Designing an antibody Fv against an Actinoplanes anti-sigma factor antagonist

The target is an anti-sigma factor antagonist from Actinoplanes, or one domain of it: MHGFPERVILDVGVRECGEDAVLISVAGEVDGDNCAELRSRLTGHDARHVTLDLDALTFIGSAGVRELLYCREVVEQLGGTLMISRAHENVRQILTLCGLTELLASPQYDRN

The starting heavy (HC) and light (LC) chains, each numbered sequentially: VH: EVQLVESGGGLVQPGGSLRLSCAASGFTRSGLAMHWVRQAPGKGLEWVARIISSTGDTRYADSVKGRFTISADTSKNTAYLQMNSLRAEDTAVYYCARIGAGEGELTPGLFYWGQGTLVTVSS VL: DIQMTQSPSSLSASVGDRVTITCRASQDISKNLLHYLAWYQQKPGKAPKLLIYWADELQSGVPSRFSGSGSGTDFTLTISSLQPEDFATYYCQQFRNFPLTFGQGTKVEIK

In silico complex, binder last:
């Protein structure tokens, strides 16, 4: 009998930030097997302004990137935004190679 | 349970006015983003208008610009289509529709539809 | 405005057949790996039903015999094994630019 590889572990936290905003933290790895859970957490709130903290995300595959883009396009149709506040170099490279550097906007420019 | 219910259709003379309502219930995502889509008898689908109530953004098809006004009352979860200067070619079933956003839905397509309300413009 | 042209306008097919419907946009409707196309099914006397969005994403509750593909200006809806309940008119729709526009429809008759 051949053993299966270790399960990919995904952990998602959601924190309400003011009236119409959420901070969603994503830790671990996102692939085709768990991207539906990520979608569920991205949509399980009423806020139109979403900030993703990916500081603890070690891997994201193409399915995960598509979930982020889907969420952004839908929240923008509701008048909101989606941005990524933190990400390690490997995730930043994936987003850059996909031509999606706009998700890595600097949220601090307009704060006092 | 998620529902969209249209009302206000009927028979009206050319040049007349009619107001359609679309009452929404069971949605969890804040704000009201609503579309109107019409279908003339035996014909295809035609997008008419969209409102995003949270930003005030409205969009119209060229065929109705200047004659139709889309609006919303978020306290009642209701969108409206005010139709003025009606013409025979406005005869159609009018559907209200919404994208899928909320509890497990993240779809930019029109996932939620009402039953439709018939508008007949005839002498 | 982006015109959407479907082909064929109608077709007849037997239960179990593979059916293919094409949709062409007058302008490119893709951006950033996303394809701004949806497919709807409409049965007589009913509101349209969303089948597919983002060109190839199956809406939950839609049978797996339905699939979508394509990019840019050319898109395809496929029914891998036609069933009696698939008798309907099918519409493609772009949501890249306003005004949102539908194809003229393809009527599928089972015979």
């Amino acid at each position: 009998m051949h053993g299966f590889p270790e399960r990919v572990i995904l952990d998602v936290g959601v924190r309400e930030c003011g009236e119409d905003a959420v901070l969603i933290s994503v830790a671990g790895e996102v692939d085709g097997d768990n991207c539906a859970e990520l979608r569920s957490r991205l949509t399980g709130h009423d806020a139109r302004h979403v900030t993703l903290d990916l500081d603890a995300l070690t891997f994201i595959g193409s399915a995960g990137v598509r979930e982020l883009l889907y969420c952004r396009e839908v929240v923008e149709q509701l008048g909101g935004t989606l941005m990524i506040s933190r990400a390690h170099e490997n995730v930043r490279q994936i987003l850059t190679l996909c031509g999606l550097t706009e998700l890595l906007a600097s949220p601090q420019y307009d704060r006092n | 349970e998620v529902q969209l219910v249209e009302s206000g259709g009927g028979l009206v003379q050319p040049g007349g006015s009619l107001r359609l309502s679309c009452a929404a219930s069971g949605f969890t995502r804040s704000g009201l983003a609503m579309h109107w889509v019409r279908q003339a008898p035996g014909k295809g689908l035609e997008w008419v208008a969209r409102i995003i109530s949270s930003t005030g953004d409205t969009r119209y098809a060229d065929s109705v610009k200047g004659r139709f006004t889309i609006s919303a009352d978020t306290s009642k979860n209701t969108a409206y289509l005010q139709m003025n200067s009606l013409r025979a070619e406005d005869t159609a079933v009018y559907y209200c529709a919404r994208i899928g956003a909320g509890e497990g839905e993240l779809t930019p397509g029109l996932f939620y539809w009402g039953q439709g309300t018939l508008v007949t413009v005839s002498s | 405005d982006i015109q959407m042209t479907q082909s064929p306008s109608s077709l007849s097919a037997s239960v179990g057949d593979r059916v293919t419907i094409t949709c062409r946009a007058s302008q490119d409707i893709s951006k950033n790996l996303l394809h701004y196309l949806a497919w709807y099914q409409q049965k007589p006397g009913k509101a349209p039903k969303l089948l597919i969005y983002w060109a190839d994403e199956l809406q939950s509750g839609v049978p797996s015999r339905f699939s979508g593909s394509g990019s840019g200006t050319d898109f395809t809806l496929t029914i891998s094994s036609l069933q009696p309940e698939d008798f309907a008119t099918y519409y493609c729709q772009q949501f890249r630019n306003f005004p949102l526009t539908f194809g003229q429809g393809t009527k599928v008759e089972i015979k």

Every structure and effect on binding described here comes from computation, not measurement.

Q: HC Phe111, in CDR-H3, has no consistent target contact. What does Phe111Glu do?

A: It is predicted to be strongly deleterious, so the starting design stays. The complex cannot be modelled reliably, perhaps because a charge replaces a ring that supports the loop's base.

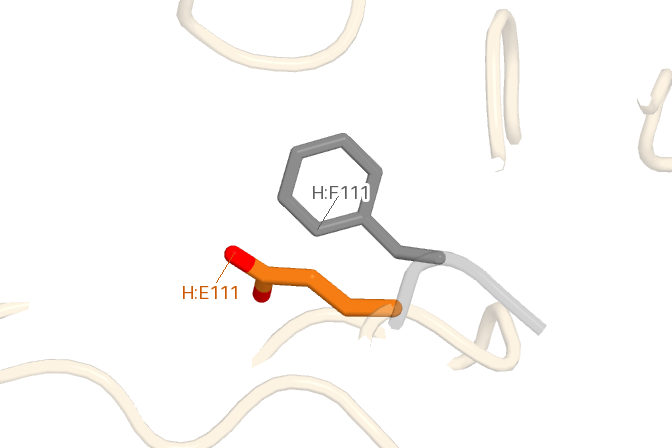
HC Phe111Glu, with the old side chain gray and the new one orange; target residues, blue in close-ups, are too distant to appear here. Each close-up shows one of several predicted models, with close polar atoms joined by dashes; the text goes by what most predictions agree on, which may be fewer bonds.

Q: HC Glu103, also in CDR-H3, lacks a regular partner. How does Glu103Arg fare?

A: It is superior by the score and is carried forward. The arginine forms a salt bridge with target Asp46, lies against Gly44 and His45, and hydrogen-bonds to the Gly44 backbone. Elsewhere, HC Thr28, Ser30 and Gly104 gain hydrogen bonds to target Asp46, Asp20 and Thr43, respectively. A positive charge probably suits the neighborhood of Asp46 better than a negative one.

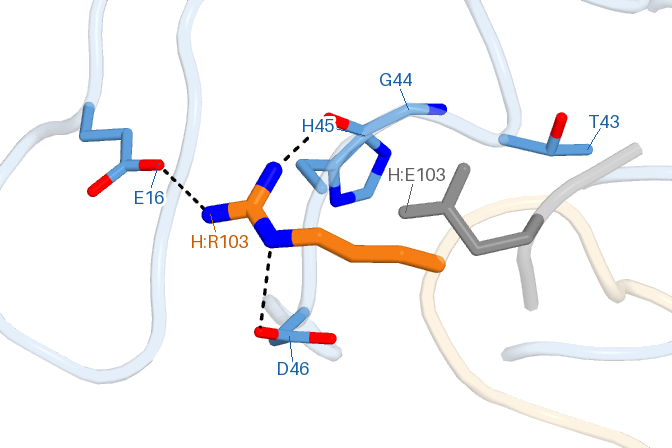
HC Glu103Arg with target Glu16, Thr43, Gly44, His45 and Asp46.

Q: HC Thr107, in CDR-H3, only grazes target Val74. What follows from Thr107Gly?

A: The substitution is predicted to be beneficial and joins the best design so far. Glycine also only grazes Val74, but HC Ile52, Ser54 and Thr55 now rest against target Gln77, Arg48 and Gly79, respectively. The recently gained hydrogen bonds of HC Thr28, Ser30 and Arg103 disappear. A more flexible CDR-H3 may let CDR-H2 settle closer.

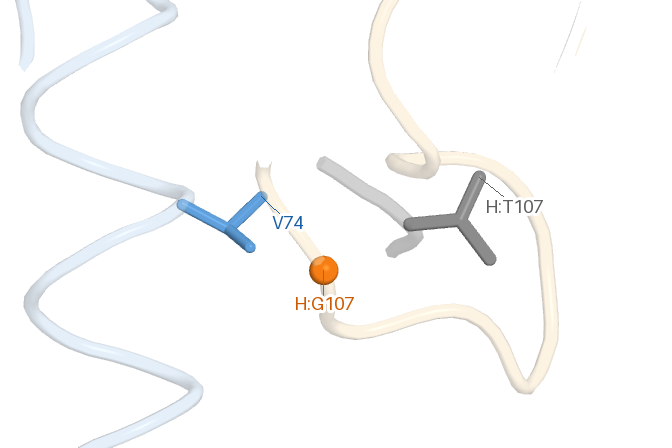
HC Thr107Gly with target Val74.

Q: HC Ser54, in CDR-H2, touches target Arg48 and hydrogen-bonds to it and to the Leu78 backbone. What does Ser54Gln do?

A: It is predicted to be neutral, and serine stays. Glutamine loses both hydrogen bonds but still lies against Arg48, where its longer side chain may compensate.

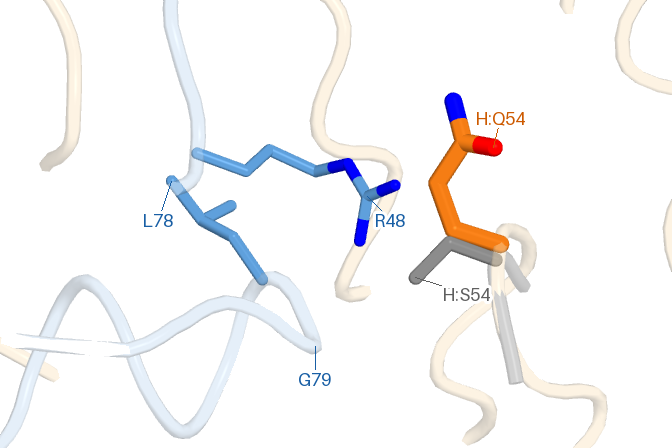
HC Ser54Gln with target Arg48, Leu78 and Gly79.

Q: HC Gly102, in CDR-H3, brushes target Thr43. LC Asn32, in CDR-L1, touches target Cys98 and hydrogen-bonds to its backbone. How does HC Gly102Gln + LC Asn32Leu compare?

A: The variant scores about level with the best design so far and is set aside. Glutamine still only brushes Thr43, while leucine meets Cys98 without the hydrogen bond. LC Lys31 approaches the like-charged target Arg72, and HC Ile52 leaves target Leu78. The substitutions may each matter little, or may offset one another.

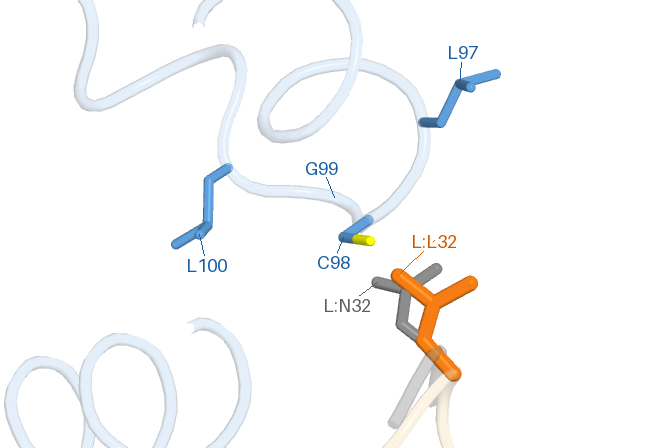
LC Asn32Leu with target Leu97, Cys98, Gly99 and Leu100.

Q: LC Leu34, in CDR-L1, sits against Leu69, Tyr70 and Glu73 on a target helix. What happens with Leu34Ile?

A: The predicted effect is neutral, so leucine remains. Isoleucine contacts target Arg66, Leu69 and Tyr70. HC Arg50 gains a hydrogen bond to target Gln77, while LC Asp56 loses its salt bridge to target Arg66 and LC Glu57 its hydrogen bond to target Tyr70. This patch apparently accepts either aliphatic shape.

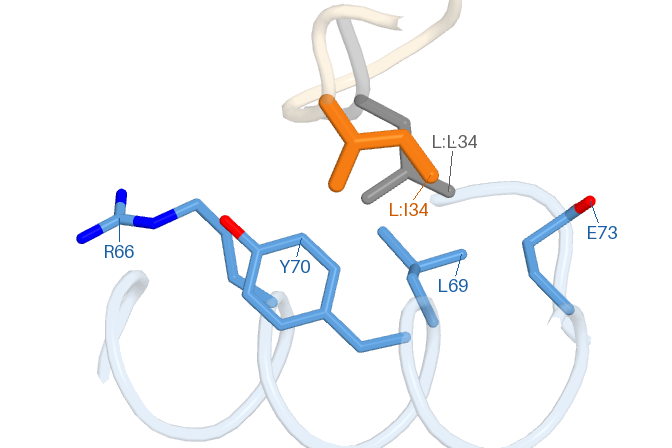
LC Leu34Ile with target Arg66, Leu69, Tyr70 and Glu73.

Q: HC Arg50, in CDR-H2, makes marginal contact with target Gln77. What does Arg50Ser do?

A: It is inferior by the score and is dropped. Serine finds no lasting partner. So small a contact hardly explains the result; arginine may help organize neighboring binder residues.

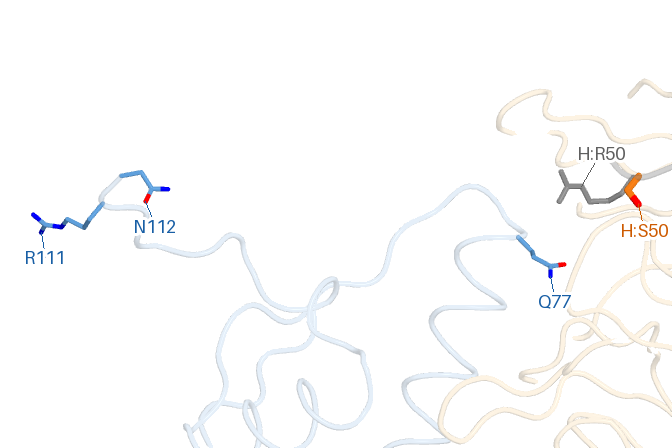
HC Arg50Ser with target Gln77, Arg111 and Asn112.

Q: HC Asp57, in CDR-H2, does not regularly reach the target. How does Asp57Glu fare?

A: It is predicted to be neutral and is not kept. Glutamate finds no partner either, and HC Ile52 loses contact with target Leu78. Lengthening an unengaged acid probably changes little.

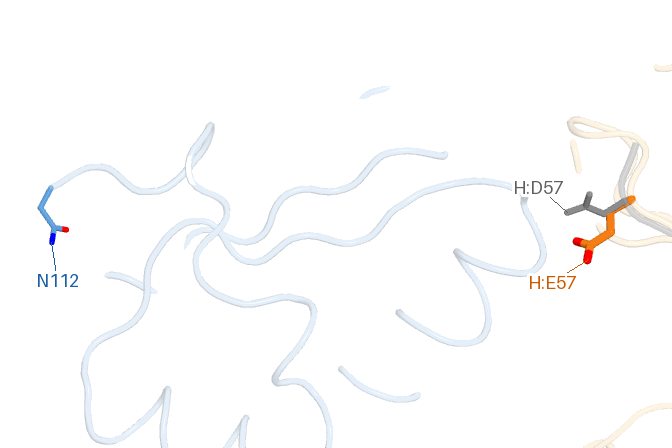
HC Asp57Glu with target Asn112.

Q: HC Ser54 hydrogen-bonds to target Arg48 and Leu78, while LC Leu34 covers target Leu69, Tyr70 and Glu73. What comes of HC Ser54Gly + LC Leu34Tyr?

A: By the score, the pair is far inferior and is discarded. No dependable bound structure emerges. Tyrosine might crowd the helix, or glycine might loosen CDR-H2, but their effects cannot be separated.

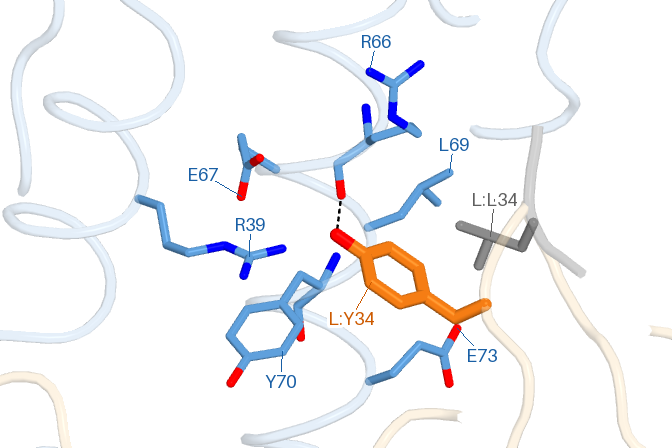
LC Leu34Tyr with target Arg39, Arg66, Glu67, Leu69, Tyr70 and Glu73.

Q: HC Ala101, in CDR-H3, rests on target Leu78. What does Ala101Ser do?

A: It is predicted to be deleterious, so alanine stays. Serine loses that contact and HC Thr55 leaves target Gly79, although HC Arg103 gains a hydrogen bond to target Ser40. A hydroxyl probably suits the nonpolar leucine less well than a plain methyl group.

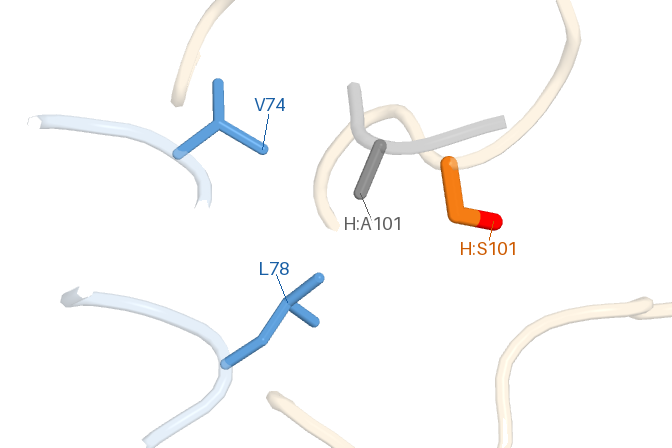
HC Ala101Ser with target Val74 and Leu78.

Q: HC Ile99, in CDR-H3, presses against target Gln77. How does Ile99Val compare?

A: This variant is far inferior by the score and is dropped. Valine scarcely reaches Gln77, and HC Ala101 loses its contact with target Leu78. Removing one carbon appears to loosen a close fit.

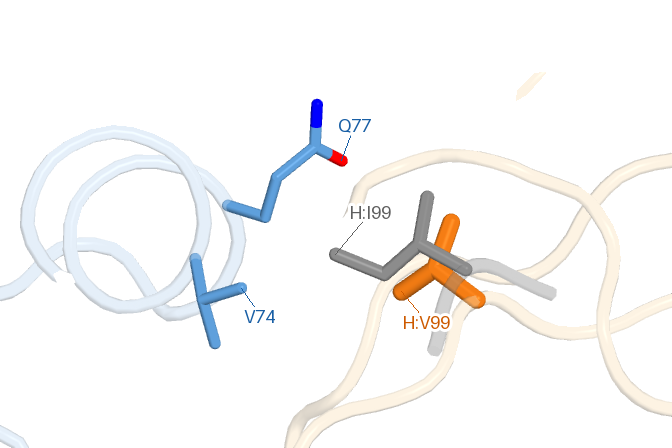
HC Ile99Val with target Val74 and Gln77.

Q: HC Ile52, in CDR-H2, lies against target Gln77 and Leu78. What follows from Ile52Ser?

A: A strongly deleterious effect is predicted, and isoleucine remains. Serine keeps only a faint contact with Gln77, probably being too small and polar to cover the end of this helix.

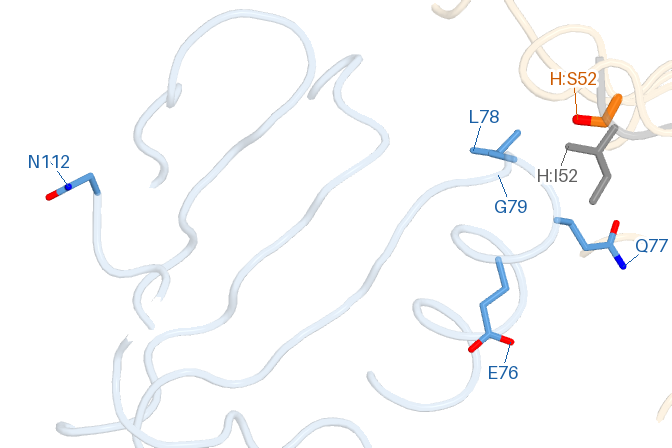
HC Ile52Ser with target Glu76, Gln77, Leu78, Gly79 and Asn112.

Q: HC Ile99 contacts target Gln77 in the best design so far. What does Ile99Arg do?

A: It is predicted to be strongly deleterious and is not adopted. The modelled complex is too uncertain to assign contacts. Together with the valine result, this suggests a snug site that tolerates neither a shorter side chain nor a long, charged one.

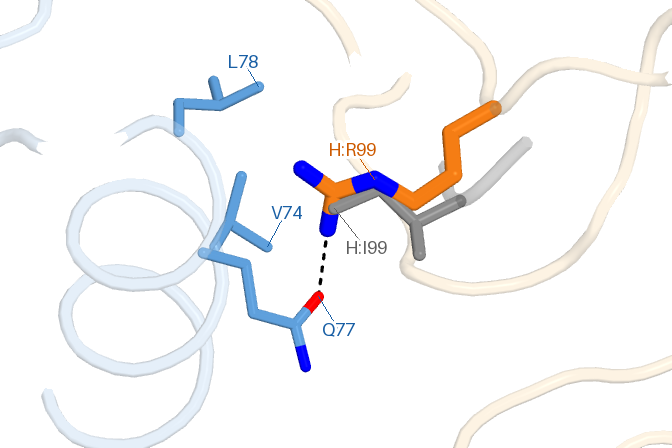
HC Ile99Arg with target Val74, Gln77 and Leu78.

Q: In CDR-H1, HC Gly31 lightly touches target Arg48 and Leu78, and HC Leu32 grazes target Leu78. How does Gly31Asn + Leu32Phe fare?

A: The pair is superior by the score and is kept. Asparagine settles against Arg48, while phenylalanine still only grazes Leu78. HC Ser30 gains backbone and side-chain hydrogen bonds to target Asp46, whereas HC Arg29 and Thr55 lose contact with target Asp46 and Gly79, respectively. CDR-H1 may fit the target loop better, but neither substitution can be credited alone.

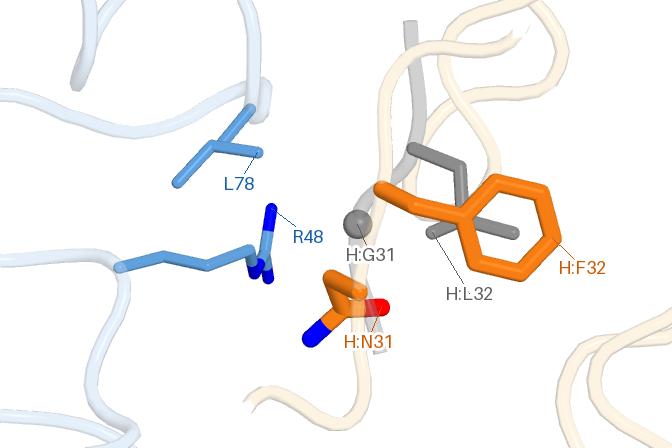
HC Gly31Asn + Leu32Phe with target Arg48 and Leu78.

The overall best design, far superior to the start by the score and with a confidently modelled interface, carries HC Gly31Asn + Leu32Phe + Glu103Arg + Thr107Gly: VH: EVQLVESGGGLVQPGGSLRLSCAASGFTRSNFAMHWVRQAPGKGLEWVARIISSTGDTRYADSVKGRFTISADTSKNTAYLQMNSLRAEDTAVYYCARIGAGRGELGPGLFYWGQGTLVTVSS VL: DIQMTQSPSSLSASVGDRVTITCRASQDISKNLLHYLAWYQQKPGKAPKLLIYWADELQSGVPSRFSGSGSGTDFTLTISSLQPEDFATYYCQQFRNFPLTFGQGTKVEIK

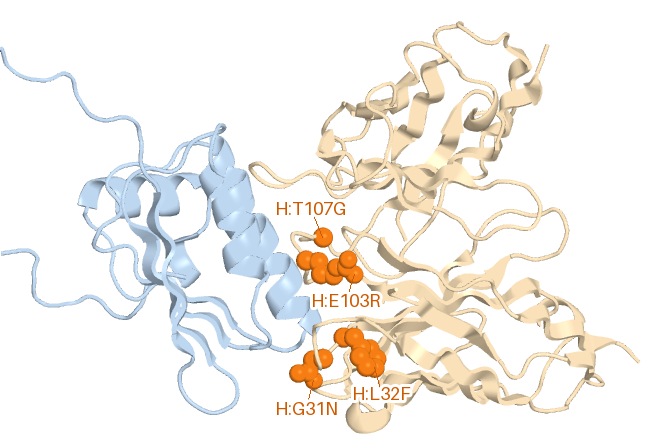
The final complex, with the target pale blue, the binder pale orange and the substituted side chains as orange spheres.

The predictions favor closely fitting nonpolar side chains against target Gln77 and Leu78, supplied by HC Ile52, Ile99 and Ala101. Near target Asp46 and Arg48, they favor a positive charge at HC 103 and the HC Asn31 and Phe32 pair. They also prefer glycine at HC 107.

LC 34 accepts leucine or isoleucine against target Leu69 and Tyr70. HC Leu106 and LC Tyr36, Trp54 and Glu57 also carry the modelled interface around target Arg39, Tyr70 and Glu73, though no variant tests them.

The predictions argue against shortening or charging HC Ile99, placing serine at HC 52 or 101, and combining HC Ser54Gly with LC Leu34Tyr. They also favor keeping HC Arg50 and Phe111, despite their scant contact with the target.